Interviewer: The target is the bacterial PTS sugar transporter subunit IIA.

Target sequence: MKLGEALNEKLIKIPLQKFEKKEIITEMIDVLTASGKIMDREKVLQAVLEREQMMSTGIGNSVAIPHGKSQGVQELVVALGITPQDVNFDALDGKPVRIVFMLVGPEKSSSVHIKMLSRISRLLNQSAFRKKLIDSKSGADVMQIIIDEEKLLEG

Starting minibinder: MSETEEERRRKIRTLFARIVALIKVDFESSPGGDRAEFLAWLEDIADEFSQDNEELKRVLRRVVRAVLSQ

The predicted pose of the binder on its target:
Amino acid sequence: MKLGEALNEKLIKIPLQKFEKKEIITEMIDVLTASGKIMDREKVLQAVLEREQMMSTGIGNSVAIPHGKSQGVQELVVALGITPQDVNFDALDGKPVRIVFMLVGPEKSSSVHIKMLSRISRLLNQSAFRKKLIDSKSGADVMQIIIDEEKLLEG
Amino acid sequence: MSETEEERRRKIRTLFARIVALIKVDFESSPGGDRAEFLAWLEDIADEFSQDNEELKRVLRRVVRAVLSQ
């Protein structure tokens, strides 16, 4: 599954309005509700918060990928948010975050979950792509940037 | 735009190691996972990250095994 197939403008928030880690995660859960696939928001929120406490998902390069598996979600869903300024996400490289991808799925989604995390990470390894996302002014722009970048990775 | 190929390879290796460590936490917190199947998935991902570079492929596969041996 391609990232551009999992996202749409309703699942993209630019700018995010919160700038503290836990509040950003909460804001991103609310963005995810636009998928129509969240059955129990509080269970999903708790799963993501618990996973984040085990090891930060701020993987470096201004990117965090808070995620979780929960009985409160029907299938894999993704949301994207861009912060208006650098935020402290306790990232593994000791640097701030600007790009937040949230990924949640049911407990039996490990294969799909891992593959989507990998795909997001491969895309976000490209510094030009990260800059385009950070400079974006709308969800429509972001959708086009993602679609174009995924085409470049395929060939 | 001034990034050298050596710098690019180091960044890929570093990011990949963080992704493997992150996914390892996910695997260890899930009940009943098949470790051999999980290793196969991570090695497939390592191959994708290598972008057909054989040296990078070997390096990333070593990272998978090193992270999982902890």

Designer: Every structure and binding outcome here is a computed prediction, not a measurement.

Interviewer: The binder's L22, in helix 1, lies against target T57 and H67, its backbone hydrogen-bonding to R51. Its F38, in helix 2, touches target I114. Is L22E/F38W expected to keep, gain or lose binding?

Designer: It likely loses binding. W38 still meets I114, while E22 keeps the backbone bond, forms a salt bridge with R51 and touches M55, T57 and I59, but not H67. Burying a carboxylate among largely nonpolar neighbors may cost more than the bridge repays, though either mutation could be responsible.

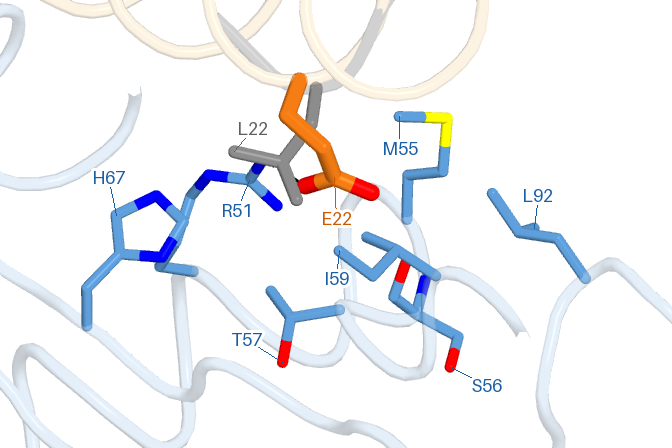
L22E by target R51, M55, T57, I59 and H67, with the old side chain gray, the new one orange and target residues blue. Here and below, any dashes link polar atoms that lie close in one sampled model; only those that persist from model to model count as bonds in the text.

Interviewer: Binder S69, in helix 3, has no steady target contact. Is S69A likely to hurt the interaction?

Designer: No, it probably stays the same. Alanine makes no lasting contact either, so the starting design remains the parent.

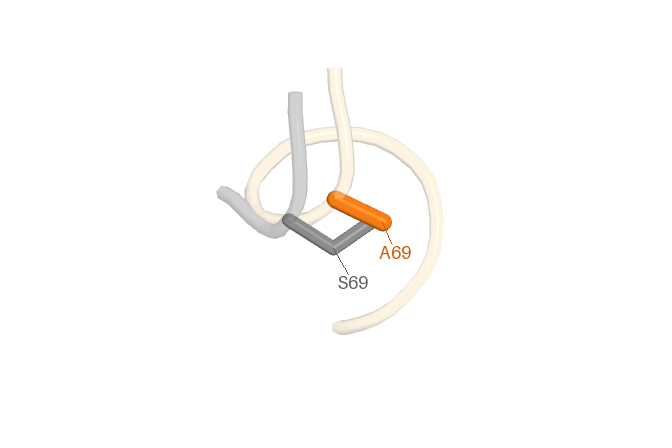
S69A, with no target residue near enough to draw.

Interviewer: Binder L15, in helix 1, rests on target I59 and N125. Is L15F enhancing, neutral or detrimental?

Designer: Enhancing, by prediction, and it becomes the parent. F15 keeps those partners and also reaches N61 and L124, while binder R18 gains packing with I59 and binder F49 with N125. The larger ring probably fills space that leucine leaves open.

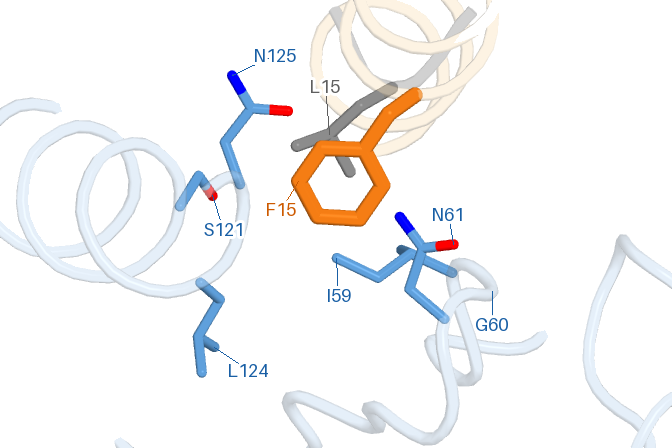
L15F among target I59, N61, L124 and N125.

Interviewer: Back to binder L22, beside target R51, T57 and H67. Should L22P go into affinity maturation?

Designer: No, it seems to undermine binding severely, and no reliable complex is predicted. Proline lacks a backbone amide hydrogen and probably distorts helix 1 in the middle of its binding face.

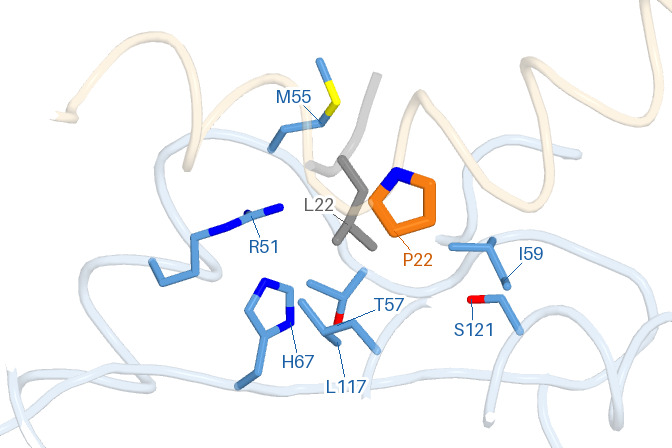
L22P near target R51, T57 and H67.

Interviewer: Binder E48, in helix 2, lies against target R122 and forms a salt bridge with it. E48D would impair recognition. True?

Designer: Not true; predicted recognition holds steady, and the parent stays. The shorter D48 loses the bridge but still touches R122, with a backbone hydrogen bond. That charge pair appears dispensable.

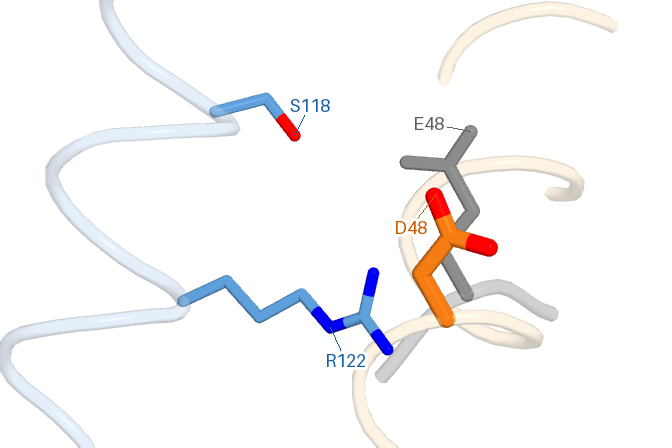
E48D beside target S118 and R122.

Interviewer: Binder F38 only grazes target I114 in this parent. Would swapping to F38W alone improve our hit?

Designer: No, it is a predicted lateral change, so F38 stays. W38 sits more fully on I114, and binder W41 picks up S110, without evident benefit. This suggests L22E caused the earlier loss, although the parent has since changed.

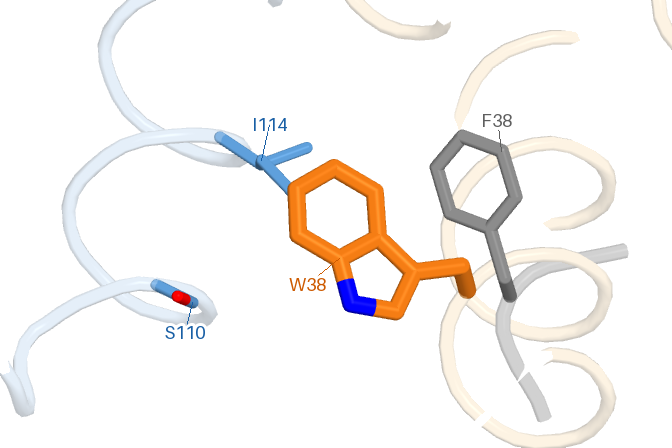
F38W near target S110 and I114.

Interviewer: Binder I12, in helix 1, just brushes target N125. Should we expect I12T to keep, gain or lose binding?

Designer: It likely gains binding, and is carried forward. T12 nestles against N125 and hydrogen-bonds to it, while binder F15 adds contact with S121. A small hydroxyl-bearing side chain is a plausible partner for asparagine's amide, though that may not be the cause.

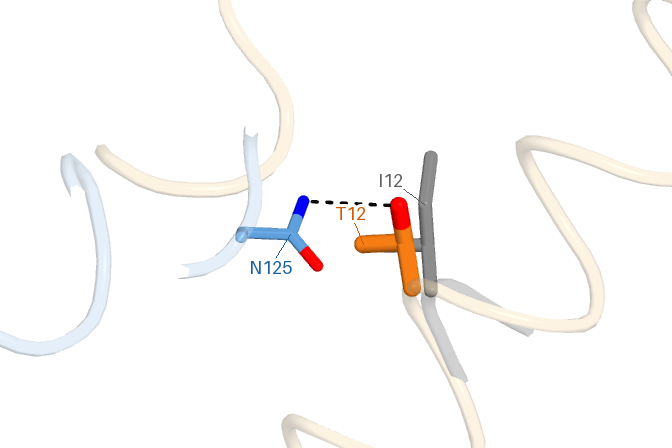
I12T beside target N125.

Interviewer: Binder A21, in helix 1, touches target M55, and F49, in helix 2, covers S121, R122 and N125. Is A21F/F49A likely to hurt?

Designer: Yes, it likely hurts badly. F21 still meets M55, but A49 scarcely reaches R122, and binder T12 loses its packing on N125. Removing the broad ring at 49 probably leaves a gap, though A21F may contribute.

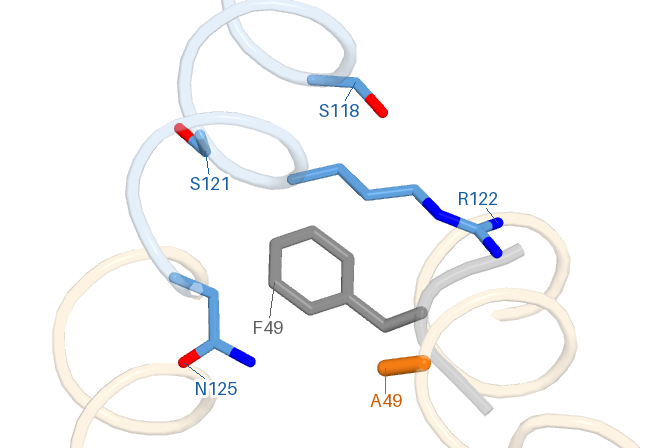
F49A facing target S121, R122 and N125.

Interviewer: Binder I19, in helix 1, contacts target S121, and I45, in helix 2, contacts S118. How would you classify I19P/I45Y?

Designer: Strongly detrimental in the prediction, with no trustworthy binding arrangement. Proline may disrupt helix 1, and tyrosine may crowd S118; their effects cannot be separated.

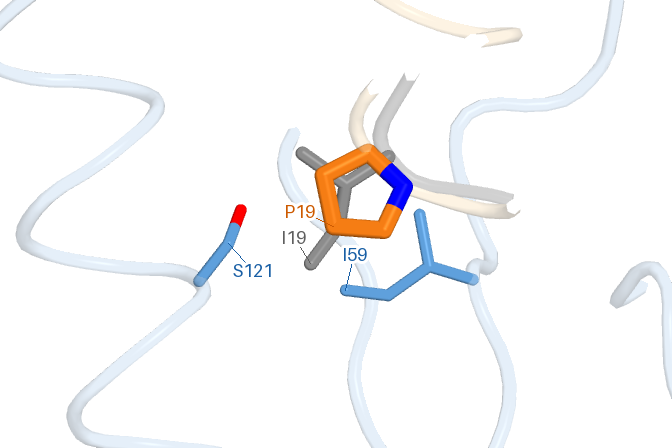
I19P near target I59 and S121.

Interviewer: Binder D26, in helix 1, forms a salt bridge with target R51, and both touches and hydrogen-bonds to H67. Does D26K belong in affinity maturation?

Designer: No, predicted binding falls sharply, and the binder finds no convincing placement. Lysine would put a positive charge beside R51 and remove the carboxylate serving both partners.

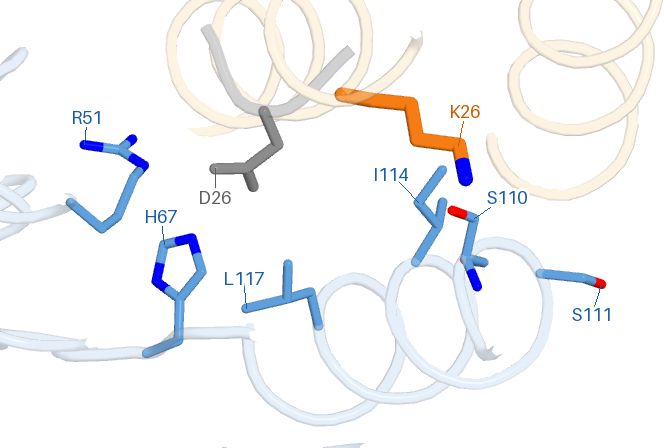
D26K laid onto the parent's pose, near target R51 and H67.

Interviewer: Binder K11, in helix 1, skims target N125, while I19 rests on S121. K11R/I19L would impair recognition. True?

Designer: Not true; recognition is expected to hold, and neither mutation is kept. L19 still meets S121, and R11 hydrogen-bonds to N125, including its backbone. Binder L22 gains contact with I59, but T12 loses its packing on N125, and R11 approaches the like-charged target R130. These changes may cancel.

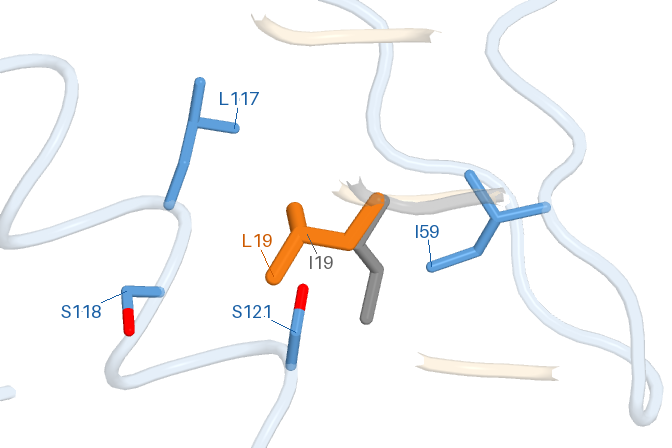
I19L near target I59 and S121.

Interviewer: Binder A21 touches target M55, D26 engages R51 and H67, and I45 meets S118. Would A21Q/D26S/I45R improve on the parent?

Designer: No, it is a large predicted setback. Q21 and R45 keep their partners, and S26 hydrogen-bonds to R51 and H67, but the salt bridge is gone. Binder S30 gains a bond to K69 and W41 reaches S118, while T12 loses packing on N125 and R18 its bond to the I59 backbone. Losing the charge at 26 is a plausible cause, but so is placing arginine near target R122.

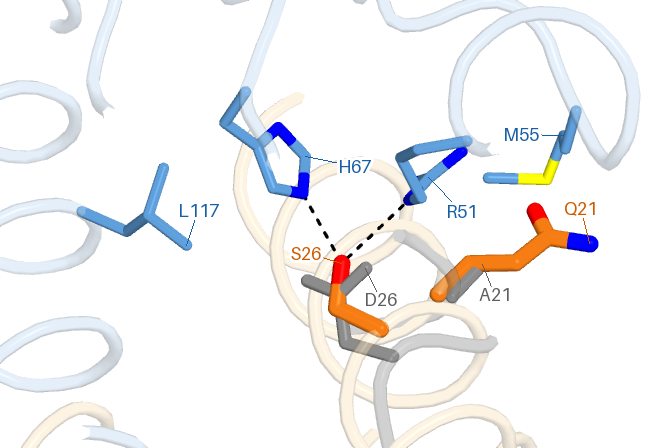
D26S and A21Q near target R51, M55 and H67.

Interviewer: Binder M1, at the flexible start, has no steady contact. In helix 2, W41 lies on target S111 and I114, and I45 on S118. Is M1S/W41H/I45M expected to keep, gain or lose binding?

Designer: It likely gains, giving a new parent. H41 keeps both partners and adds a hydrogen bond to S111, M45 still meets S118, and S1 stays free. A smaller polar ring and a flexible methionine may suit this serine-rich helix, but no single mutation can take the credit.

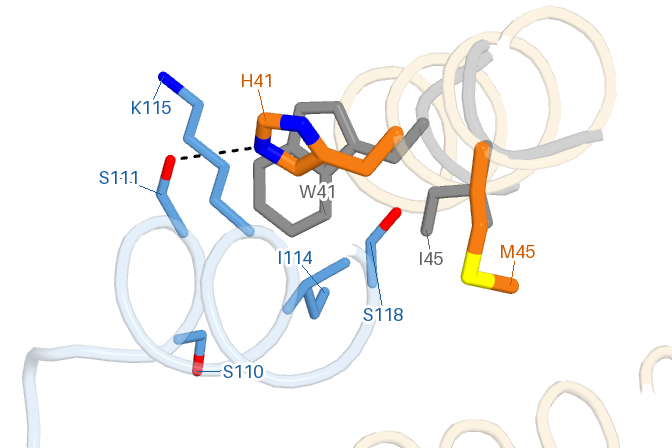
W41H and I45M along target S111, I114, K115 and S118.

Interviewer: Binder T12 touches and hydrogen-bonds to target N125. Is T12L likely to hurt?

Designer: No, the interaction probably stays the same, and T12 is retained. L12 hardly reaches N125, and binder F15 loses S121. So the hydrogen bond seems inessential here, and the contacts do not explain why threonine beat isoleucine yet ties with leucine.

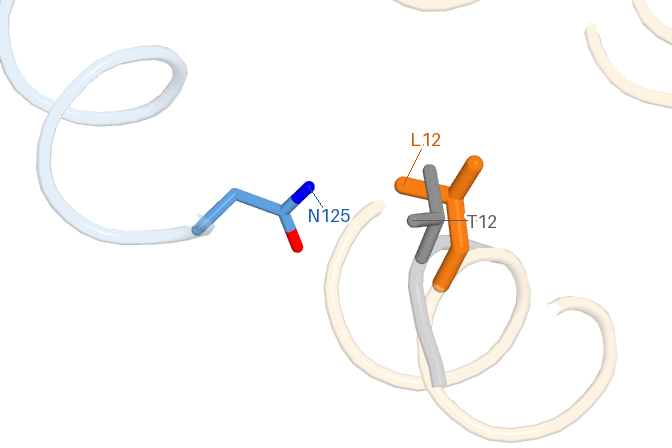
T12L beside target N125.

Interviewer: Binder R8, in helix 1, has no lasting contact, while F49 spans target S121, R122 and N125. Is R8Y/F49Y enhancing, neutral or detrimental?

Designer: Neutral, as modelled, so the parent stands. Y8 hydrogen-bonds to Q126, and Y49 preserves the ring's packing while bonding to S121 and its backbone. The new bonds may merely replace ones those groups make with water.

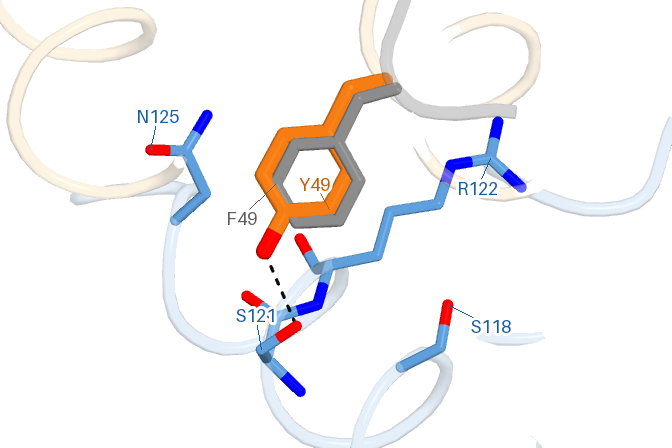
F49Y against target S121, R122 and N125.

Interviewer: Binder A21 now only brushes target M55, and G33, in the loop after helix 1, has no steady contact. Should A21K/G33M go into affinity maturation?

Designer: Yes, it seems to boost binding, and both are kept. K21 lies against M55, and M33 covers S110, S111 and I114. In the same loop, binder S30 gains hydrogen bonds to K69, and P31 a backbone bond to S110. Methionine may anchor the loop while lysine's long hydrocarbon stem suits M55, but neither mutation is seen alone.

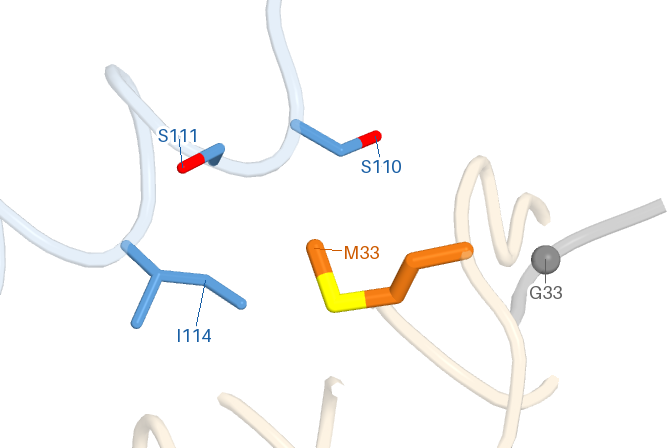
G33M by target S110, S111 and I114.

Interviewer: Which design comes out best overall?

Designer: That variant, which carries M1S/I12T/L15F/A21K/G33M/W41H/I45M and is predicted to bind far better than the start, with a confidently modelled interface.

Final sequence: SSETEEERRRKTRTFFARIVKLIKVDFESSPGMDRAEFLAHLEDMADEFSQDNEELKRVLRRVVRAVLSQ

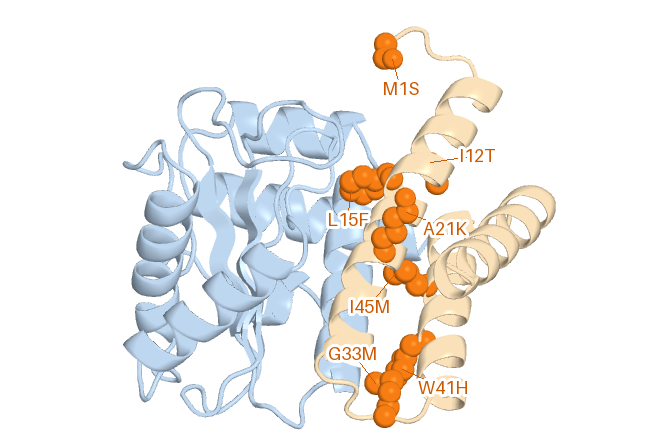
The whole final complex, with the target pale blue, the binder pale orange and side chains that differ from the start as orange spheres.

Interviewer: What does this target want from a binder?

Designer: On helix 1, the predictions favor an aromatic ring at 15 against target I59 and L124, aliphatic residues at 19 and 22, and aspartate at 26 for target R51 and H67. Threonine or leucine serves at 12. On helix 2, they favor a ring at 49 over target S121, R122 and N125, and tolerate either aromatic tried at 38 and either acid at 48.

They also favor histidine at 41 with methionine at 45 along the target's S111 to S118 stretch, and lysine at 21 with methionine at 33, although that evidence comes only from combinations.

They argue against proline within helix 1 and lysine at 26, and less certainly against glutamate at 22, serine at 26 or alanine at 49. Extra hydrogen bonds do not by themselves promise stronger predicted binding.